Varying a minibinder against a bacterial toxin 44 protein

The target was a bacterial toxin 44 domain-containing protein from Pseudomonadota.

Target sequence, possibly one domain of the protein: MTKMVAVAGYIWGEMIKNAGSTVVASISTLLTSGGLTYPLNFYDACQLWKAQVGNRKPWDHKRHIKSTYGDWSTDATSGKSYGFDIWSNVHYGYVGRAAGFWTYVLKAGAGHAQLQAGTSPPGYWSRRFKRIGDADFLAAFDDPKDQAAIELGARLWDTYGKTLTVQQLIDAVRADAAALNTK

Starting minibinder sequence: SEEEIERLARGKESSMIPLLERYVAADAEWVKTGDDEAFDKTRNQVIPEAFLLFVKNAAAALEEVEARQ

Co-folded model of the target and the binder:
Amino acid sequence: MTKMVAVAGYIWGEMIKNAGSTVVASISTLLTSGGLTYPLNFYDACQLWKAQVGNRKPWDHKRHIKSTYGDWSTDATSGKSYGFDIWSNVHYGYVGRAAGFWTYVLKAGAGHAQLQAGTSPPGYWSRRFKRIGDADFLAAFDDPKDQAAIELGARLWDTYGKTLTVQQLIDAVRADAAALNTK
Amino acid sequence: SEEEIERLARGKESSMIPLLERYVAADAEWVKTGDDEAFDKTRNQVIPEAFLLFVKNAAAALEEVEARQ
């Protein structure tokens, strides 16, 4: 078993488990409740989501994957190495869609979380942005390769839902390798 | 539809420009001063406001779609 297949198996298990979690069920209830309470329900759903994702939150898989599988996981089949952050971002997109969030909200949320984390070196943002109006607002504060992994996770939920297999995850990641954090 | 709500919400995101420009300007000042604490103070002010404004804009877009029913 190659390191890439091993980490894919790990994150697949987390994706299936967490898509069926009580937190996701709570978020889904909030997002599908209509009428005059929807704006408050959307706010509450976002708060529940933020409490699960991000640095040092229950679903911060980046830290676990990096420590257990390393920065790069080689795929012997393609000869490519896959960055540790791909798997956490795919999980984020998959579980976020399972909860009922639009992909737009998930991408903006990832950008917001990047700002909140405060891990960028001095000058990173001022060098990256000449004018904010040229950016996709909050989503632009996330790395494009992270955004591509989130979109992939969202598509995996939309396509397969709970029937997603480990091999389908691996195949999809291989197909999108050019857009992802690979070398 | 999700697409219509998303389109309207994205049209309201220009209201975030002043907040996000404050963040970027604080980052540039951070390079000049090396003052981590000053940068963190600005970040801690901007981040909650950006979240609330994002939620408000999405809710307003939903309300606008419902009003068109």

All structures and binding effects here are model predictions, and experiments might show otherwise.

The first candidate put serine in place of the binder's Ala28 and aspartate in place of its Arg43. Ala28, on the first helix, grazed the target's Ser126, while Arg43, on the second, hydrogen-bonded to the target backbone at Gln116 and lay against Gly118. Predicted affinity was lower, and the starting design was kept. No reliable pose emerged. Aspartate may suit backbone carbonyls poorly, since it cannot donate a hydrogen bond, but either mutation could have been responsible.

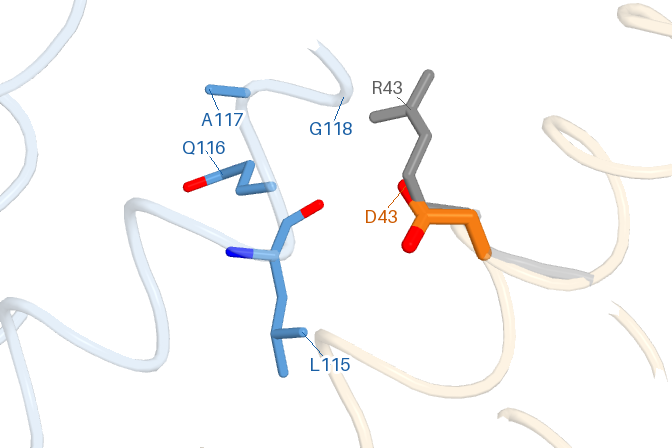
Aspartate (orange) in place of Arg43 (gray), laid onto the earlier pose, with target residues Leu115 to Gly118 in blue. The close-ups each come from a single predicted structure, whose polar contacts are dashed; the discussion ignores those that don't recur across predictions.

Next came valine in place of Ala58, a second-helix residue resting on the target's Phe42. The calculation favored it, making this the best design so far. Valine kept that contact and also reached the target's Trp102 and Val105, with small contact changes elsewhere. Its extra methyl groups probably filled out a hydrophobic patch.

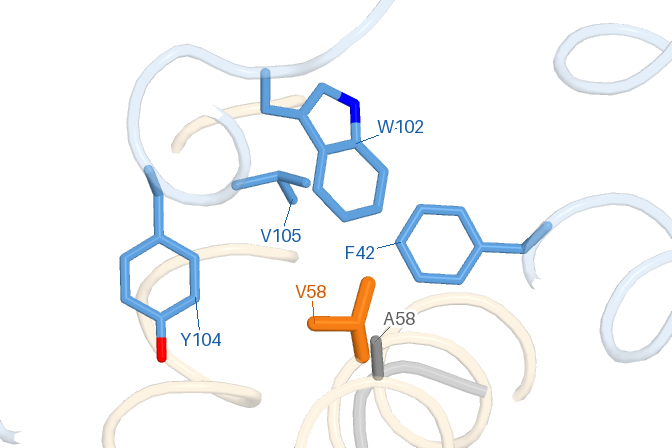
Valine in place of Ala58, with the target's Phe42, Trp102 and Val105.

The third candidate carried tryptophan in place of Ala9 and leucine in place of Asp27, both on the first helix. Ala9 touched the target's Tyr104, and Asp27 hydrogen-bonded to the target backbone from Gly123 to Ser126 and to the Ser126 side chain. The pair was predicted to weaken binding greatly and was dropped. The binder could not be placed with confidence. Aspartate seems suited to capping the start of a target helix, which leucine cannot do, though the bulky tryptophan may also have interfered.

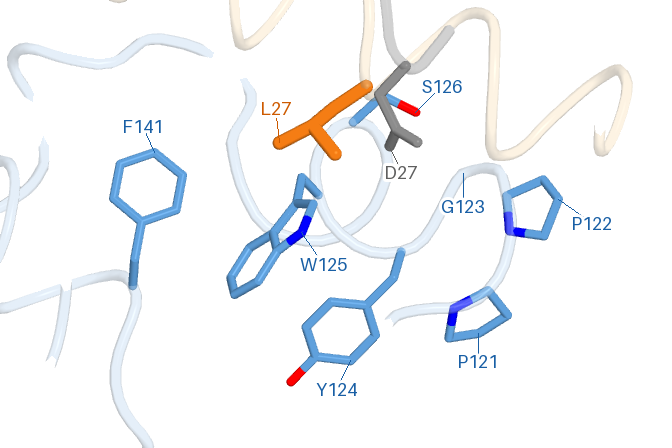
Leucine in place of Asp27, laid onto the earlier pose, with target residues Pro121 to Ser126.

Glycine in place of Leu20 came together with valine in place of Leu62. On the first helix, Leu20 touched the target's Ile132, Phe137 and Phe141; on the second, Leu62 met the target's Tyr38 and Trp102. Predicted affinity was much higher, and both mutations were carried forward. Valine kept the same partners, while glycine only brushed Ile132 and Phe137. The contacts do not explain the gain, especially as glycine usually destabilizes a helix, and neither mutation was tested alone.

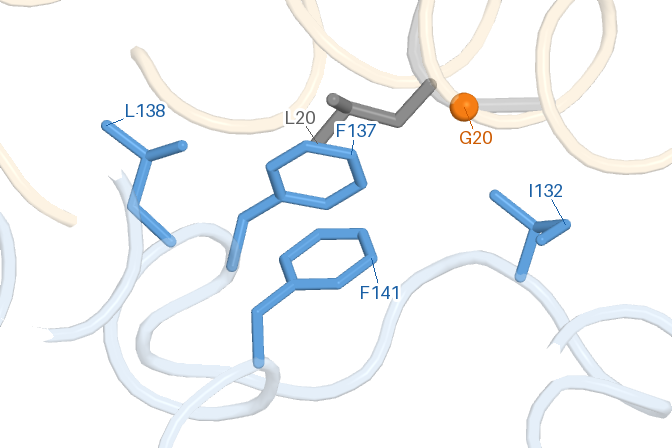
Glycine in place of Leu20, with the target's Ile132, Phe137 and Phe141.

The fifth candidate had tyrosine in place of the binder's Arg43, which by then hydrogen-bonded to the target backbone at Leu115 and Gln116 and touched Gly118. It was strongly disfavored by the calculation, so arginine stayed. Tyrosine kept those bonds but leaned on Leu115 and Gln116 instead of Gly118, and the binder's Trp30 lost the target's Pro121. A rigid ring may fit beside this loop less well than a flexible arginine.

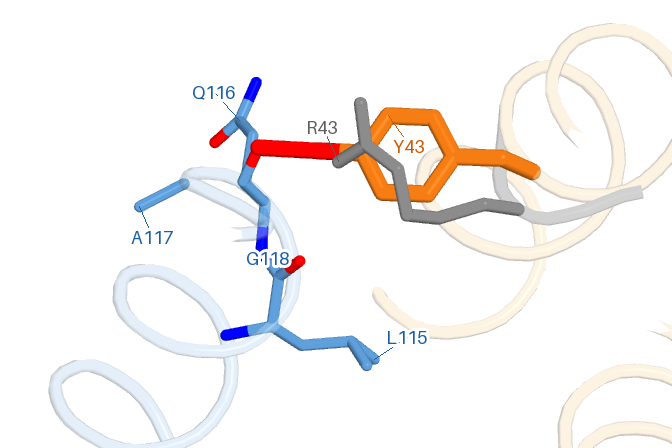
Tyrosine in place of Arg43, with target residues Leu115 to Gly118.

Tyrosine was then tried in place of Glu21, a first-helix residue lying against the target's Ile132. Predicted affinity was far lower, and glutamate was retained. With no dependable pose, there were no new contacts to explain the result.

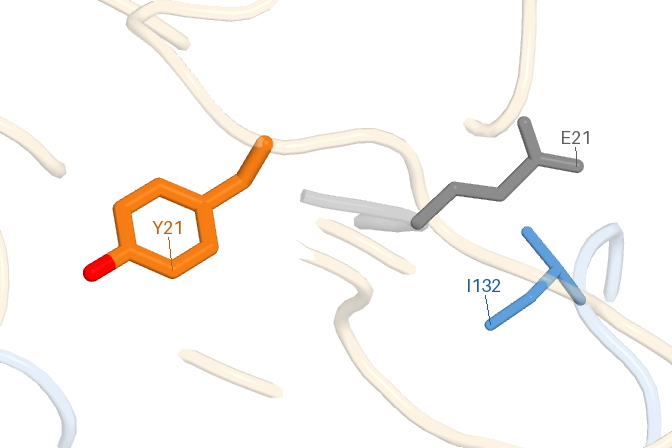
Tyrosine in place of Glu21, laid onto the earlier pose, with the target's Ile132.

Another first-helix candidate put asparagine in place of Glu13. The glutamate hydrogen-bonded to the target's Tyr104 and to its backbone at Asp136 and Phe137, despite sitting near the negative charge of Asp136. This mutation was predicted to weaken binding and was set aside. Asparagine held only the bond to Tyr104. It was probably too short to reach the backbone, a loss that outweighed any relief from charge repulsion.

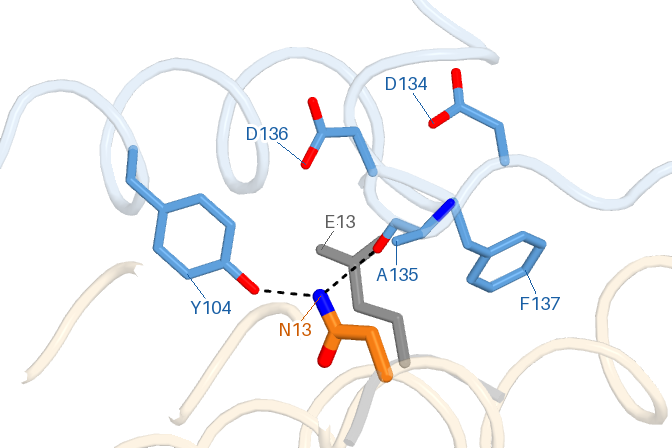
Asparagine in place of Glu13, with the target's Tyr104, Asp136 and Phe137.

The eighth candidate changed both helices, with isoleucine in place of Glu6 and leucine in place of Glu63. Glu6 rested on the target's Tyr104, and Glu63 just reached the target's Pro39. Predicted affinity was higher, and this became the best design so far. Ile6 touched the target's Trp102 as well as Tyr104, and Leu63 settled against Pro39, although the binder's Val58 lost Trp102. Nonpolar side chains plausibly suited these rings better than charged ones, but the credit cannot be divided.

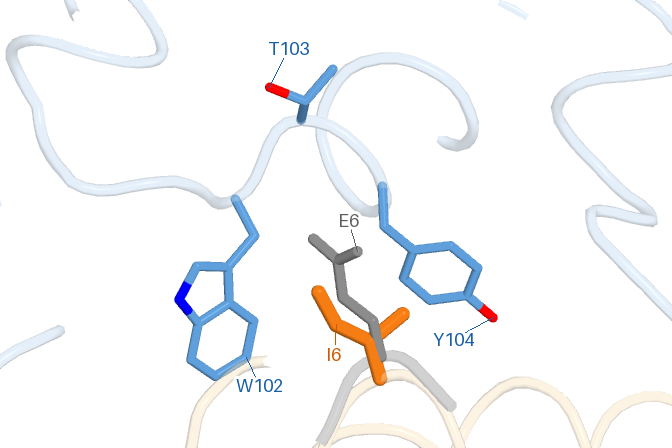
Isoleucine in place of Glu6, with the target's Trp102 and Tyr104.

Aspartate in place of Tyr23 was paired with tyrosine in place of Phe54. From the first helix, Tyr23 contacted the target's Leu115, Trp125 and Phe141; from the second, Phe54 sat among the target's Tyr104, Val105, Ala108 and Leu138. The calculation strongly disfavored the pair, and neither was kept. The pose was uncertain, but both mutations brought polar groups to largely hydrophobic surfaces, where shedding water would probably be costly.

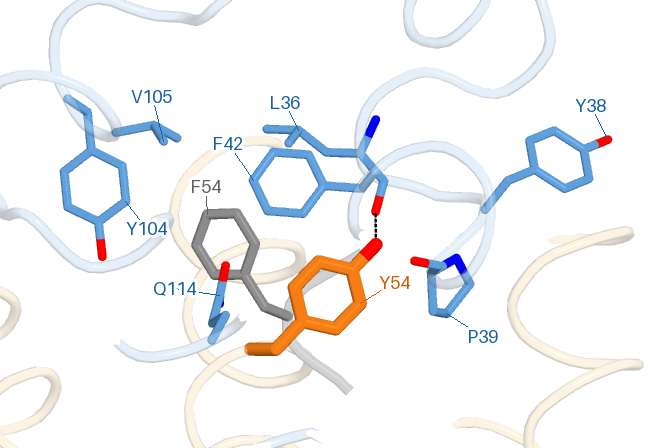
Tyrosine in place of Phe54, with target residues including Phe42, Tyr104 and Val105.

The tenth candidate put alanine in place of the binder's Ile47, on the second helix. Isoleucine touched the target's His112, Leu115 and Gln116, and its backbone hydrogen-bonded to His112. The mutation was predicted to strengthen binding and was adopted. Alanine preserved the backbone bond and the Gln116 contact. Nearby, the binder's Tyr23 gained hydrogen bonds to the target's Trp125 and Leu115 backbone, while the binder's Arg43 lost its bond to Leu115. The smaller side chain may have let its neighbors settle more favorably.

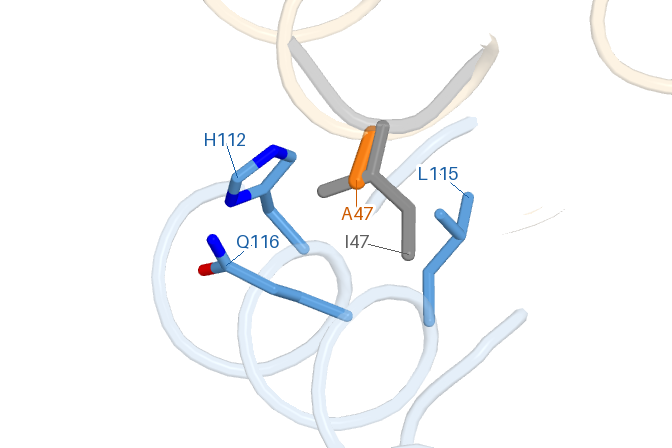
Alanine in place of Ile47, with the target's His112, Leu115 and Gln116.

Aspartate in place of Tyr23 then appeared alone. The tyrosine now combined those hydrogen bonds with its packing against the target's Leu115, Trp125 and Phe141. Predicted affinity was much lower, so tyrosine remained. Again no trustworthy pose was found. This mutation was damaging by itself, probably because a short, charged group cannot substitute for a ring among hydrophobic residues. The separate effect of tyrosine at binder position 54 stayed unknown.

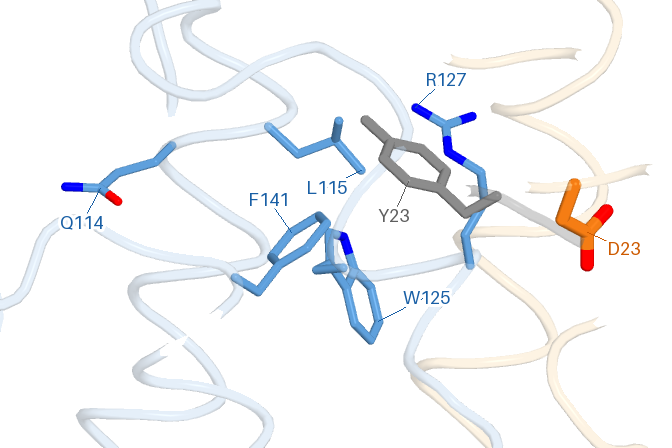
Aspartate in place of Tyr23, with the target's Leu115, Trp125 and Phe141.

The next candidate had phenylalanine in place of Arg10, a first-helix residue that lay against the target's Tyr104 and formed a salt bridge with its Asp136. It was heavily disfavored by the calculation and discarded. The model gave no clear placement, but losing the charge pair is a plausible cause.

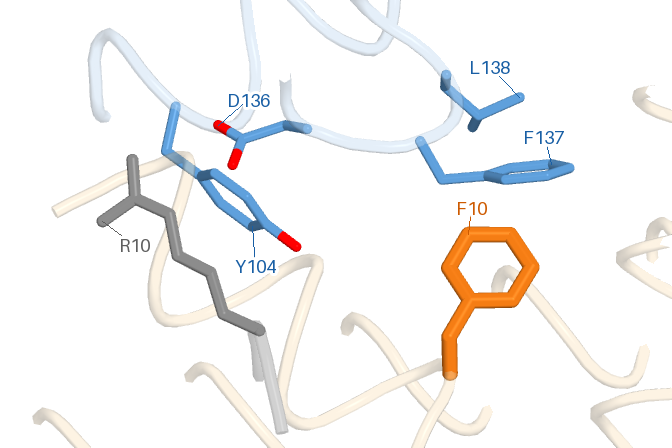
Phenylalanine in place of Arg10, laid onto the earlier pose, with the target's Tyr104 and Asp136.

Methionine in place of that same Arg10 followed, alongside arginine in place of Glu2, which touched the target's Trp102. Together they were predicted to weaken binding, leaving the best design so far unchanged. Met10 kept the target's Tyr104 but had no salt bridge, and Arg2 kept Trp102 while bringing a positive charge near the target's Arg97. Either electrostatic change could have contributed.

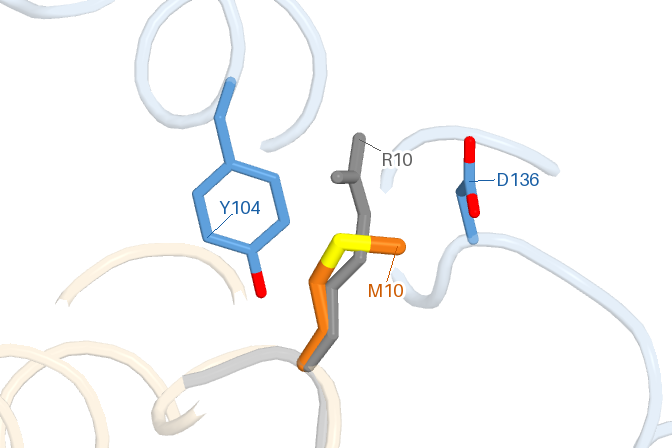
Methionine in place of Arg10, with the target's Tyr104 and Asp136.

On the second helix, glutamine in place of Phe51 was combined with isoleucine in place of Ala59. Phe51 nestled among the target's Tyr43, Cys46, Gln47, Lys50 and His112, and Ala59 touched the target's Pro39. Predicted affinity was far lower, and both mutations were dropped. Gln51 hydrogen-bonded to Lys50 and kept His112 but lost the other partners, while Ile59 added the target's Phe42. The binder's Tyr23 also lost its hydrogen bonds. Removing the ring's broad packing is a likely cause, although isoleucine may share the blame.

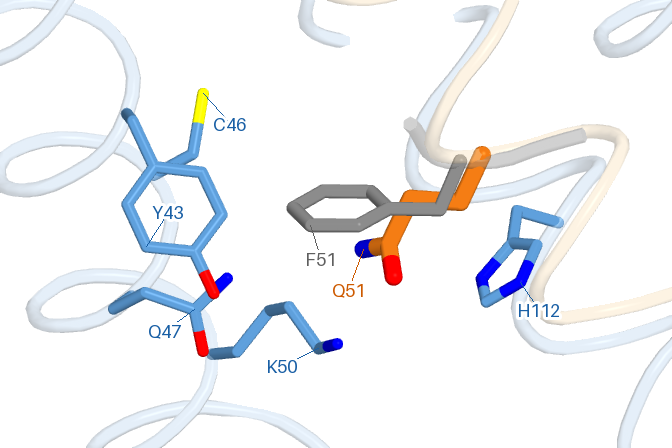
Glutamine in place of Phe51, with the target's Tyr43, Cys46, Gln47, Lys50 and His112.

The fifteenth candidate put valine in place of Ile17 and phenylalanine in place of Leu63. Ile17, on the first helix, skimmed the target's Phe137, and Leu63 rested on the target's Pro39. The calculation strongly disfavored this combination, and it was not kept. Neither new residue held a steady contact, the binder shifted, and its Tyr23 and Asp27 lost bonds to the target backbone at Leu115 and Gly123, respectively. The cost probably came from that wider disturbance, whichever mutation caused it.

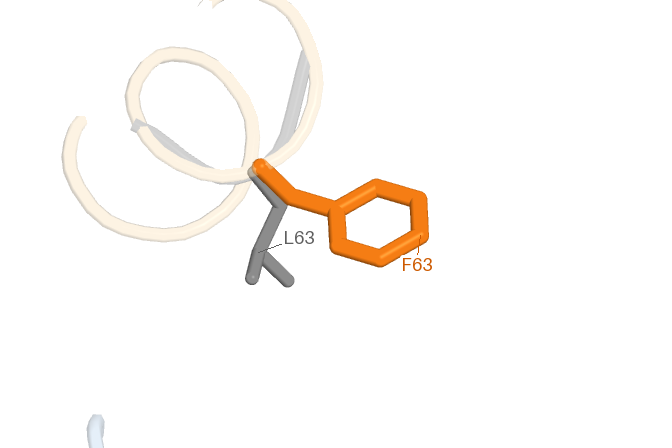
Phenylalanine in place of Leu63, with the old binder laid onto the new pose and no target residue close enough to draw.

Tyrosine was then tried in place of Phe51, whose ring lay among the target's Tyr43, Cys46, Gln47, Lys50 and His112. Predicted affinity was about the same, and phenylalanine stayed. The new ring lost the target's Tyr43 but kept the other partners and hydrogen-bonded to Gln47, apparently an even trade.

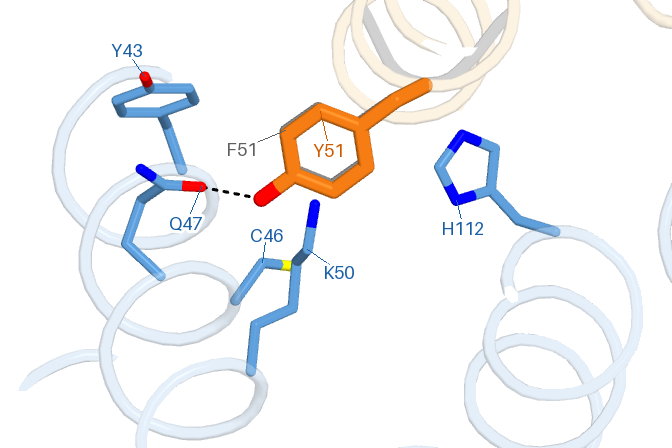
Tyrosine in place of Phe51, with the target's Tyr43, Cys46, Gln47, Lys50 and His112.

The best design overall was the tenth candidate, with isoleucine in place of Glu6, glycine in place of Leu20, alanine in place of Ile47, valine in place of both Ala58 and Leu62, and leucine in place of Glu63. Its predicted affinity was far higher than that of the start, and its interface was modelled with confidence.

Final sequence: SEEEIIRLARGKESSMIPLGERYVAADAEWVKTGDDEAFDKTRNQVAPEAFLLFVKNVAAAVLEVEARQ

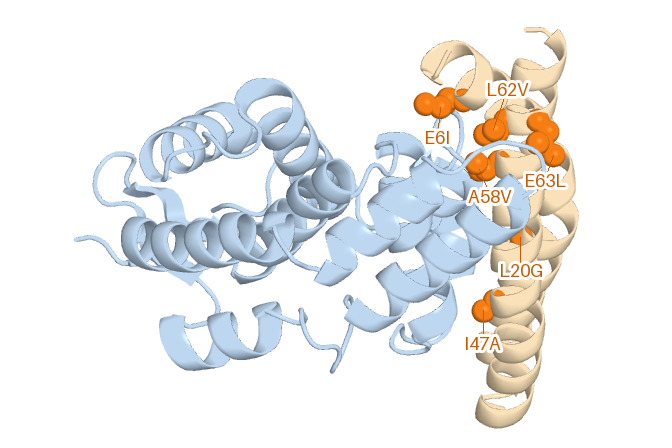
The final complex, with the target pale blue, the binder pale orange and the side chains that differ from the start as orange spheres.

Against this target, the predictions favor a binder with aromatic rings at positions 23 and 51: tyrosine facing the target's Leu115, Trp125 and Phe141, and phenylalanine or tyrosine beside its Lys50 and His112. They also favor keeping several polar links. The binder's Arg10 paired with the target's Asp136, while the binder's Glu13, Asp27 and Arg43 reached the target backbone, though Asp27 was only changed as part of a pair.

Around the target's Pro39, Phe42, Trp102 and Tyr104, the calculation favors medium-sized aliphatic side chains, most clearly valine at binder position 58, with Ile6, Val62 and Leu63 supported only in pairs. Small residues have a place too: alanine at binder position 47 and, with the same caveat, glycine at 20. The predictions argue against aspartate at binder position 23, the shorter asparagine at 13, and the aromatic replacements tried for the charged residues at 10, 21 and 43.